# Swaps in a Three-Helix Minibinder for a Bacterial ABC Transporter ATP-Binding Protein

The target is an ABC transporter ATP-binding protein from Bacteria.

Target sequence: MKSEGLMKAENIILKRGGVTVLDIPELHVRQGRILALIGPNGAGKSTLLLMLAGLLKPQQGKIYFQGSPLETRADLAMLRRHVSVVFQEPLLLNNSVFENVALGLKFRKIKNEEIKIRVQSALDYFGISQLEKRSARALSGGEAKRVSLARAFAIKPQIILLDEAFNSLDPPSRETIIDDLKRILEETKITAVLALHDREETLRLAQDVSVMNSGKIVQSGTTAEIFNHPDSEFVANFVGTETILEGTVKSCSVGNIVVSVYGKEIAAIGDCSIGQKVYCCLRPENITVSSQVQSKISARNIFEAKVTKIIRQGFFNKLILDCGFPLVAYVTITSCEDLGITQGATVVASFKATSVHVIHREK

Starting binder, 77 residues: SKEEERKKREELLKEAEKLLKKLKKLMKKASSDDKDLEELKEALSEIKEAAEELEKVGNFKVPIRLYSVAAQFPFLL

Predicted structure:
Amino acid sequence: MKSEGLMKAENIILKRGGVTVLDIPELHVRQGRILALIGPNGAGKSTLLLMLAGLLKPQQGKIYFQGSPLETRADLAMLRRHVSVVFQEPLLLNNSVFENVALGLKFRKIKNEEIKIRVQSALDYFGISQLEKRSARALSGGEAKRVSLARAFAIKPQIILLDEAFNSLDPPSRETIIDDLKRILEETKITAVLALHDREETLRLAQDVSVMNSGKIVQSGTTAEIFNHPDSEFVANFVGTETILEGTVKSCSVGNIVVSVYGKEIAAIGDCSIGQKVYCCLRPENITVSSQVQSKISARNIFEAKVTKIIRQGFFNKLILDCGFPLVAYVTITSCEDLGITQGATVVASFKATSVHVIHREK
Amino acid sequence: SKEEERKKREELLKEAEKLLKKLKKLMKKASSDDKDLEELKEALSEIKEAAEELEKVGNFKVPIRLYSVAAQFPFLL
């Protein structure tokens, strides 16, 4: 089905002091869907959110809302009636939770009977009805976040814009807030644009993704497209590929290719010509590590490797391997112990040809 | 001149910090009555104006922070 766009940005230029802050030829925000903006700090995510909120004007280009360009002060005021914004720091009045959630409804002169209904509904959506009379000063960080979300949803916006770093929350609070937000957005069909910093948050929440760098959108697509088919080294690296190797196609035969990388040969799947320059992209979860060569495995890529570094990452280790080329693998703590893997150890790294994602390189 | 622009920028930054402190105090005191909400609306309007003035003199980092504060209350703007 062709997407019906709720918002569109077209030919956006914003510069300050000779520095490009935004340079966006095109961005689509599809109605009823969740779009994630991802990218490094300083990529322009918050600036773009503020522009979509009608608080920053582009120097060039136009923002469209429901097919109409936003050109006048009246257009921006109309947009703001349909937009809610949530940023990292919740700003709550020193009053009850109820009064904080009711704030927008009171300014819109909604009748008191309806205010009570809408506030109670919003609190219930976020599982904080029991806090209704609690002072905002007596809230945990997770509770304050839920109140600010309830406040944003209570006005029944057409679009919600979130700049969230859920990492600041304790893990149980983060998990439940993300689950609740996903459920609420799915039930209400409210359009959302989220500036996210975490791969897992993006995978859990977003249907669409735009990857930003230095004020530009470098790739847009569905979440599956961005994470499985990055179209550049930058995107592959940012979405957590971990190993990106420069190579040249040595042979090819209807989708089966061999890529020369650091004098080694990597079997991969791709539509490439002999001599073509490529990146071979490998995710660490697709690398199998063993103490010796195994004769009963389906992997076509098998390399002796030296463990140059072991980095503890919660419940698993990240191994930095030297196979004649750099390679990153994830291994559980238990497996490291069972295999006797220590820094300087020699291991065998193996991976399937289907696990190698090939990206064409321009030169 | 560059010296005049620098001094103007410094004065606007001091005003922006003062406005943020004023907003913080209002948020801590506000009881949600109409008088307190009008004071909040006025403070947010002043913050938006300060952000616009800072943009004119080439400062962009602080305006983003100021807009991020104001954006949480789009219904007051």

Every structure here is modelled, and every outcome reflects predicted interface quality, not measured affinity.

1. The binder's I64 sits on helix 3 and packs on the target's T47 and L50. Could I64D give the binder a tighter hold on the target?

Prediction: Yes, a tighter hold. D64 gives up that packing and forms a salt bridge with the target's R16. The likely reason is charge: an acid suits a spot within reach of an arginine better than a greasy side chain does. D64 joins the parent.

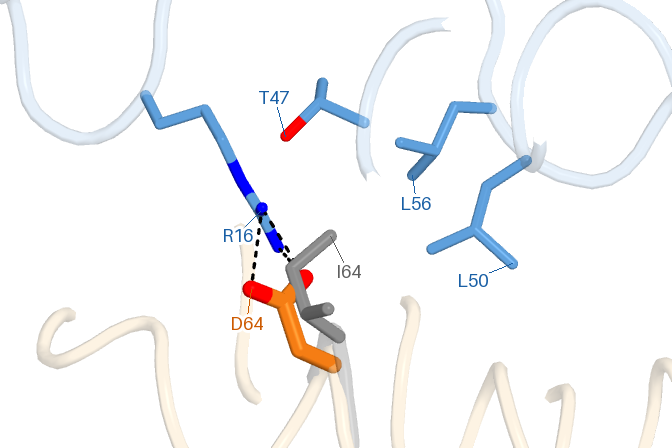
Close-up of I64D, with the old side chain in gray, the new one in orange and the target's R16, T47, L50 and L56 in blue. Only one of the repeated predictions is pictured each time, with dashes for its possible hydrogen bonds; the text follows the consensus of the predictions, so the two can differ.

2. This variant pairs two swaps, K41I on helix 2 and F75A in the C-terminal loop. K41 packs on the target's F107, while F75 packs on L103, G104 and I155. Does the pair K41I and F75A weaken binding?

Prediction: Yes, it does. The model places neither new side chain reliably, so the contacts cannot explain the drop. Alanine's small size may leave F75's place poorly filled, but the two swaps are not separated. The parent stays as it was.

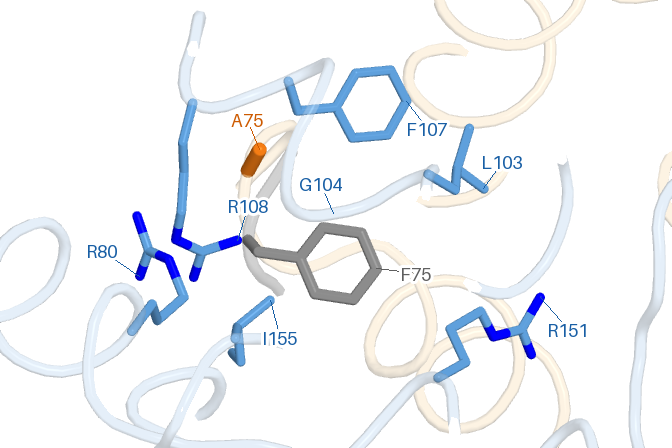
Close-up of F75A, with the target's R80, L103, G104, F107, R108, R151 and I155.

3. The next variant joins V69M on helix 3 to F75Q in the C-terminal loop. V69 only grazes the target's L91, and F75 packs on L103, G104 and I155. Would you expect V69M and F75Q together to help this binder engage the target?

Prediction: No, the pair should hinder engagement. M69 now packs properly on L91, but Q75 trades its three partners for R108, and the binder's K48 loses its packing on the target's L55. A polar glutamine probably replaces a large aromatic ring poorly here, although the variant cannot assign the loss to either swap. The parent is unchanged.

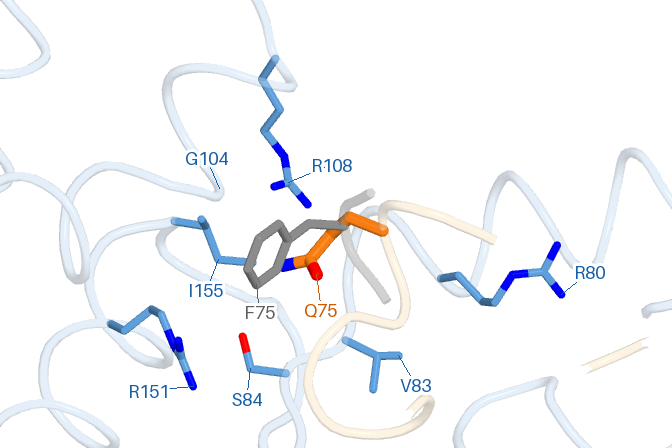
Close-up of F75Q, with the target's R80, V83, S84, G104, R108, R151 and I155.

4. S68 lies on helix 3, one turn along from D64, and packs on the target's F87. If we swap in the S68K variant, does the binder hold onto the target any differently?

Prediction: Yes, it holds on better. K68 keeps the packing on F87, adds a hydrogen bond to the target's S46 and forms a salt bridge with its D163. A long, positively charged side chain plausibly suits a place with an acid in reach. K68 enters the parent beside D64.

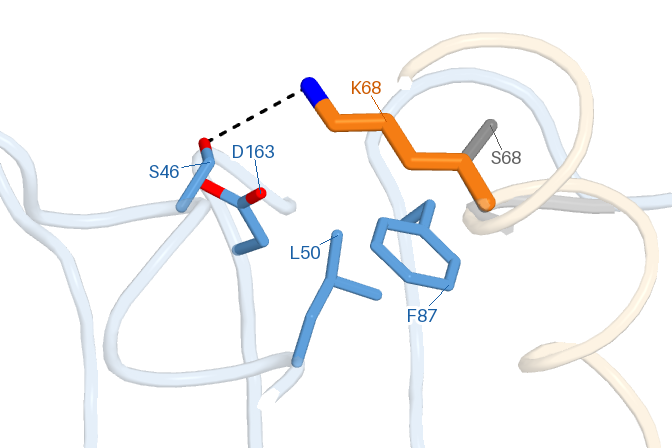
Close-up of S68K, with the target's S46, L50, F87 and D163.

5. Here K48E on helix 2 comes with V69I on helix 3. K48 packs on the target's L55, and V69 just brushes L91. Does combining K48E and V69I hurt the binder's binding?

Prediction: Yes, it hurts binding, and by a wide margin. That is surprising, because E48 forms a salt bridge with the target's R80 and I69 packs on L91. Elsewhere, the binder's M27 loses L92 and its P74 loses R80. These contacts do not clearly explain so large a fall, and neither swap can be blamed alone. The parent stands.

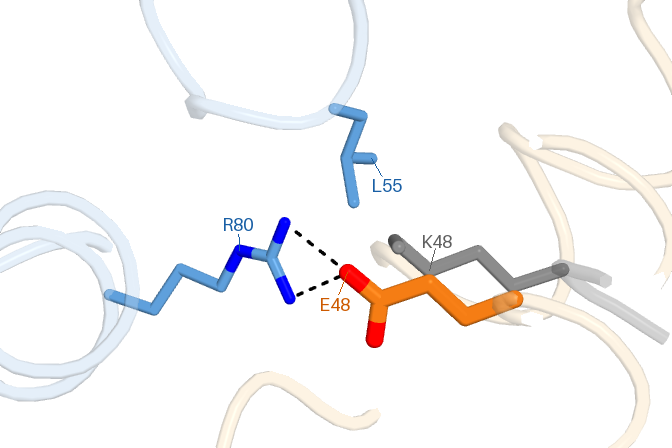
Close-up of K48E, with the target's L55 and R80.

6. S32G falls in the loop between helices 1 and 2, and N59S in the loop between helices 2 and 3. S32 hydrogen-bonds to the target's E99 and K106; N59 has no steady contact with the target. Could S32G and N59S give the binder a tighter hold on the target?

Prediction: No, a looser hold. G32 merely skims N95, E99 and K106, and S59 still touches nothing steadily. Glycine has no side chain to make the serine's hydrogen bonds, which probably matters, though N59S is not tested separately. The parent keeps S32 and N59.

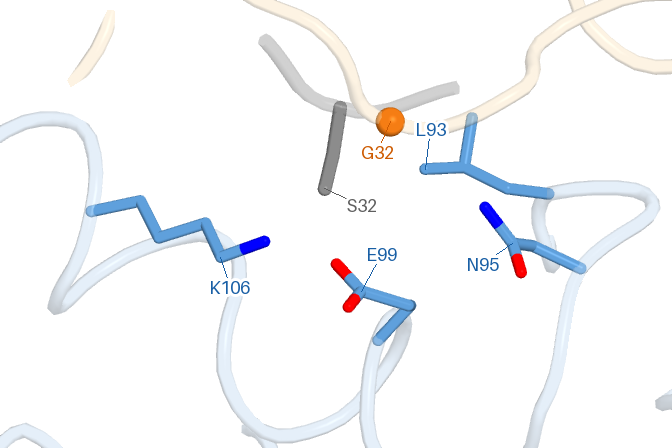
Close-up of S32G, with the target's L93, N95, E99 and K106.

7. On helix 2, the binder's L37 packs on the target's L103 and F107. Does L37I weaken binding?

Prediction: Yes, it does. I37 keeps F107 but exchanges L103 for K106. The binder's L40 and L44 gain packing on F107, and its E38 gains a salt bridge with K109, yet F75 loses G104 and I155. Isoleucine is the same size as leucine but branches differently, so shape may be the issue. L37 stays in the parent.

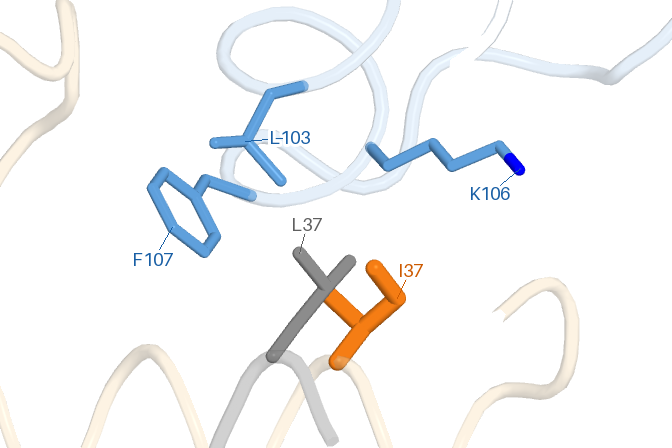
Close-up of L37I, with the target's L103, K106 and F107.

8. Three swaps arrive together: K28D on helix 1, F60Y on helix 3 and F75L in the C-terminal loop. K28's backbone hydrogen-bonds to the target's N94, F60 has no steady contact, and F75 packs on G104 and I155. Would you expect K28D, F60Y and F75L to help this binder engage the target?

Prediction: Yes, they should help. D28 keeps the backbone bond and adds a salt bridge with the target's R137, Y60 packs on R16 and G17, and L75 packs on F107. Opposite charge is a likely benefit at position 28, but the three swaps share the credit. All three enter the parent.

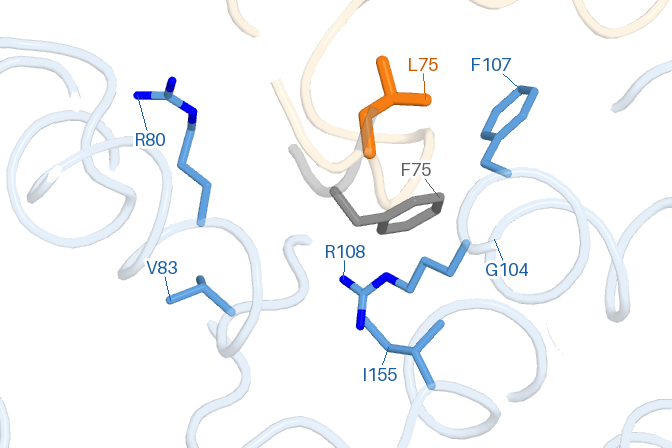
Close-up of F75L, with the target's R80, V83, G104, F107, R108 and I155.

9. E55, on helix 2, packs on the target's R16 and forms a salt bridge with it. If we swap in the E55F variant, does the binder hold onto the target any differently?

Prediction: Yes, it loses hold, and heavily. F55 still packs on R16, but the salt bridge is gone, and the binder's F73 no longer reaches the target's R151. The uncharged ring cannot replace the acid's attraction to arginine, which is the likely reason. The parent retains E55.

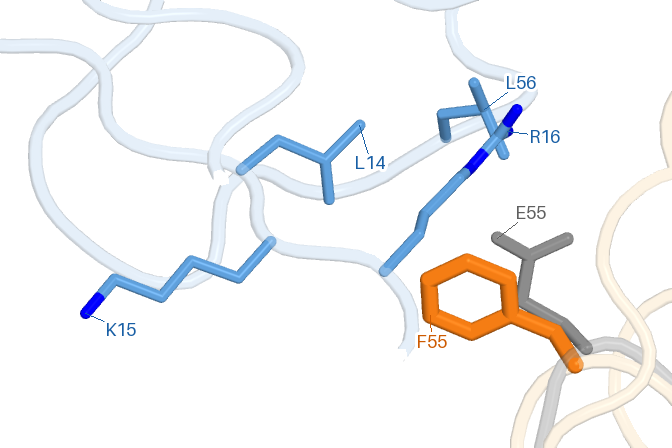
Close-up of E55F, with the target's L14, K15, R16 and L56.

10. This variant combines G58S, Q72I and L75W. G58, in the loop before helix 3, barely meets the target's G17. Q72, on helix 3, packs on F87 and L91, its side chain hydrogen-bonds to the backbone of E89 and L91, and its own backbone bonds to R151. L75 packs on F107. Do G58S, Q72I and L75W hurt the binder's binding?

Prediction: Yes, they hurt binding. S58 has no steady contact, and I72 keeps only L91. W75 packs on R81, G104 and I155 and gains a backbone-to-backbone bond with R80. Isoleucine's side chain cannot hydrogen-bond, a plausible cost at 72, but the swaps are not separated. The parent is unchanged.

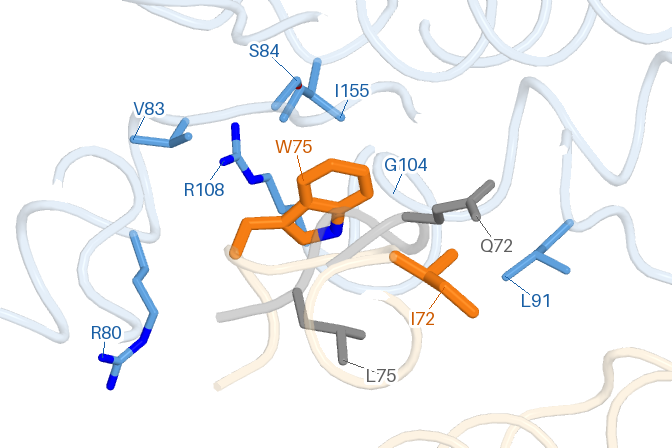
Close-up of L75W and Q72I, with the target's R80, V83, S84, L91, G104, R108 and I155.

11. Y60R on helix 3 is joined by F73Q and L77Y in the C-terminal loop. Y60 packs on the target's R16 and G17, F73 packs on L91, L103 and R151, and L77's backbone hydrogen-bonds to R80. Could Y60R, F73Q and L77Y give the binder a tighter hold on the target?

Prediction: No, a much looser hold. R60 has no steady contact; Q73 hydrogen-bonds to R151 and the backbone of L91 but loses its packing. Y77 packs on R81, and its side chain bonds to the backbone of F107. A positive residue at 60 probably sits badly near R16, though the loss belongs to the trio. The parent stands.

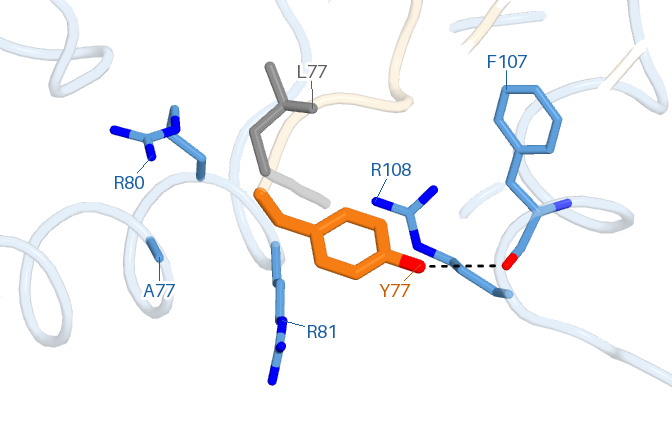
Close-up of L77Y, with the target's A77, R80, R81, F107 and R108.

12. Now L40I on helix 2 meets Y67T on helix 3. L40 packs on the target's L93, L103 and F107, while Y67 packs on L50, L55 and L56. Does the pair L40I and Y67T weaken binding?

Prediction: Yes, it does, and severely. I40 keeps only F107, and T67 keeps only L55. Threonine is much smaller than tyrosine, so lost packing is a reasonable explanation, but the two swaps cannot be told apart. The parent keeps both original residues.

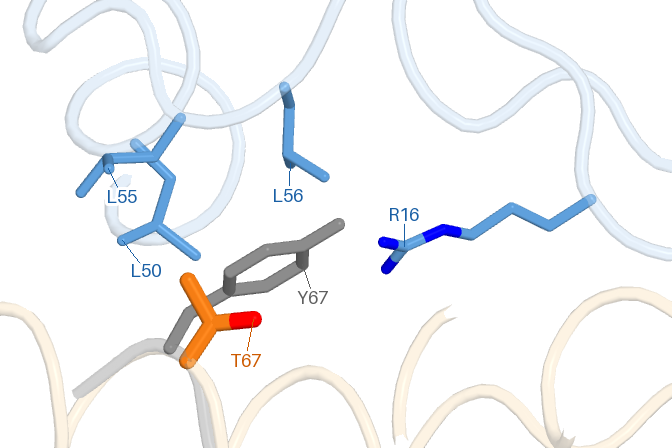
Close-up of Y67T, with the target's R16, L50, L55 and L56.

13. A30G lies in the loop after helix 1, and L77Q is at the binder's last residue. A30 lightly touches the target's N94 and N95; L77's backbone hydrogen-bonds to R80. Would you expect A30G and L77Q to help this binder engage the target?

Prediction: Yes, they should help. G30's backbone now hydrogen-bonds to N95, and Q77 keeps its backbone bond to R80. Nearby, the binder's S32 bonds to E99 and K106, while E38 loses its salt bridge with K109. Glycine's flexibility may help the loop settle, but credit is shared. Both swaps join the parent.

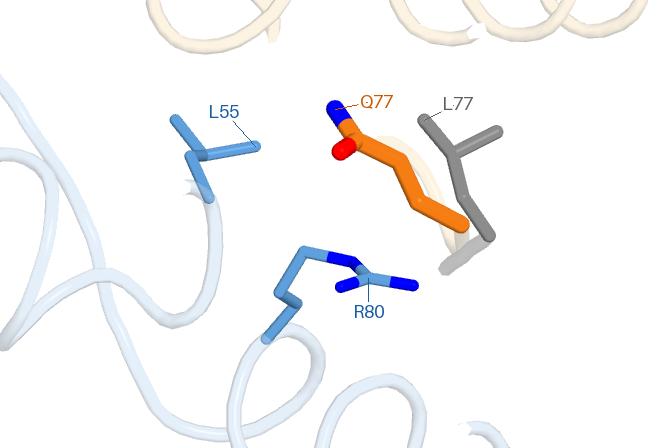
Close-up of L77Q, with the target's L55 and R80.

14. In the C-terminal loop, P74 packs on the target's G104, R151 and I155, and its backbone hydrogen-bonds to R108. If we swap in the P74E variant, does the binder hold onto the target any differently?

Prediction: Yes, it loses hold. E74 has only faint contact with L55 and R80, and all of P74's contacts disappear. Although arginines are close, the model shows no salt bridge, so the added charge appears not to repay the lost packing. P74 remains in the parent.

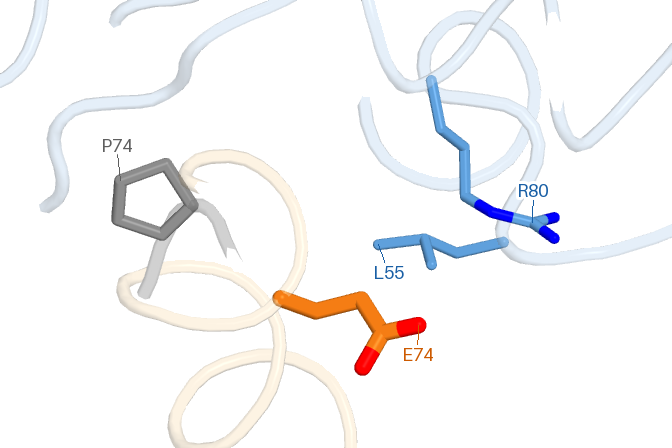
Close-up of P74E, with the old binder laid onto the new pose and the target's L55 and R80 drawn.

15. F73 starts the C-terminal loop and packs on the target's L91, L103 and R151. Does F73M hurt the binder's binding?

Prediction: Yes, it hurts binding. M73 holds L91 and L103 but loses R151. The binder's M27 gains L92, while its V69 loses L91. Methionine is greasy but lacks an aromatic ring, which may be what R151 favors. The parent keeps F73.

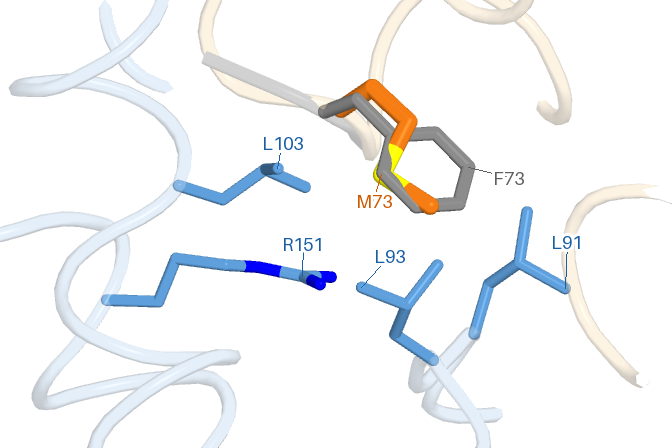
Close-up of F73M, with the target's L91, L93, L103 and R151.

16. The variant pairs S32R, in the loop before helix 2, with E55F on helix 2. S32 hydrogen-bonds to the target's E99 and K106, and E55 forms a salt bridge with R16. Could S32R and E55F give the binder a tighter hold on the target?

Prediction: No, a far looser hold. R32 packs on L93 and hydrogen-bonds to N95 instead, while F55 packs on L14, R16 and L56. Losing the acid beside R16 is again a likely cost, since E55F also falls heavily by itself; the share due to S32R is unknown. The parent is unchanged.

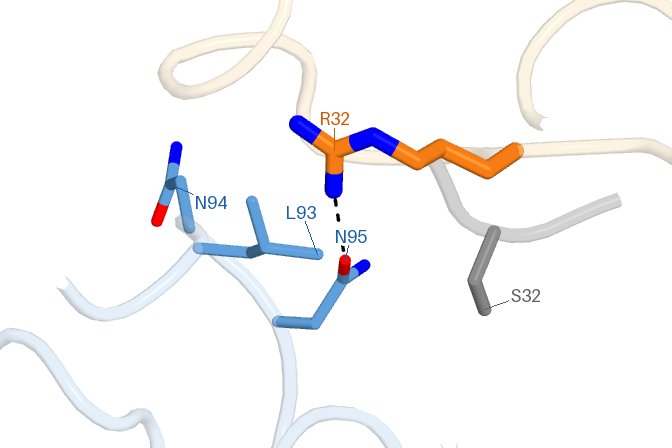
Close-up of S32R, with the old binder laid onto the new pose and the target's L93, N94 and N95 drawn.

The best design overall is therefore the parent from variant 13, carrying K28D, A30G, F60Y, I64D, S68K, F75L and L77Q. It is predicted to be far better than the starting binder.

Final binder: SKEEERKKREELLKEAEKLLKKLKKLMDKGSSDDKDLEELKEALSEIKEAAEELEKVGNYKVPDRLYKVAAQFPLLQ

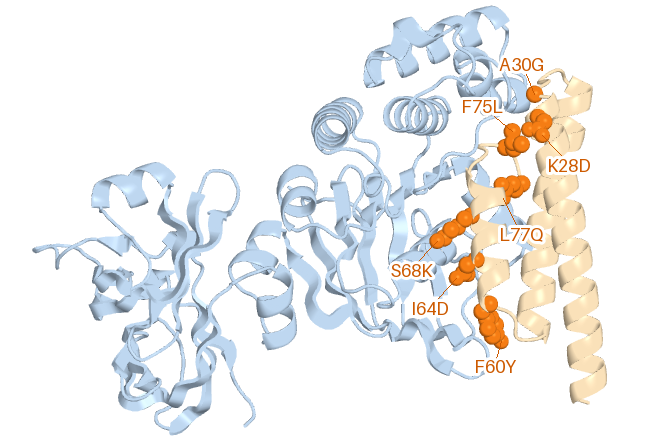
The whole final complex, with the target in pale blue, the binder in pale orange and the side chains that differ from the start as orange spheres.

What does this target want from a binder? The predictions favor acids facing its R16: D64 and E55 both bridge to it, and phenylalanine at 55 fares badly alone. They favor a lysine at 68, near D163, and fit an acid at 28, near R137, though that swap came in company.

Greasy and aromatic side chains suit the surface around L91, L103 and F107. Leucine at 37 and phenylalanine at 73 are each supported by a single-swap test; leucine at 40 and tyrosine at 67 rest on one paired loss. At 75, leucine belongs to a gain, while alanine, glutamine and tryptophan appear only in mixed losses. P74 is best left alone.

Small polar groups matter too: S32 and Q72 make hydrogen bonds, and their replacements appear only in losing combinations. Avoid trading an established contact for a new charge on sight: E48 gains a salt bridge in a variant that falls sharply.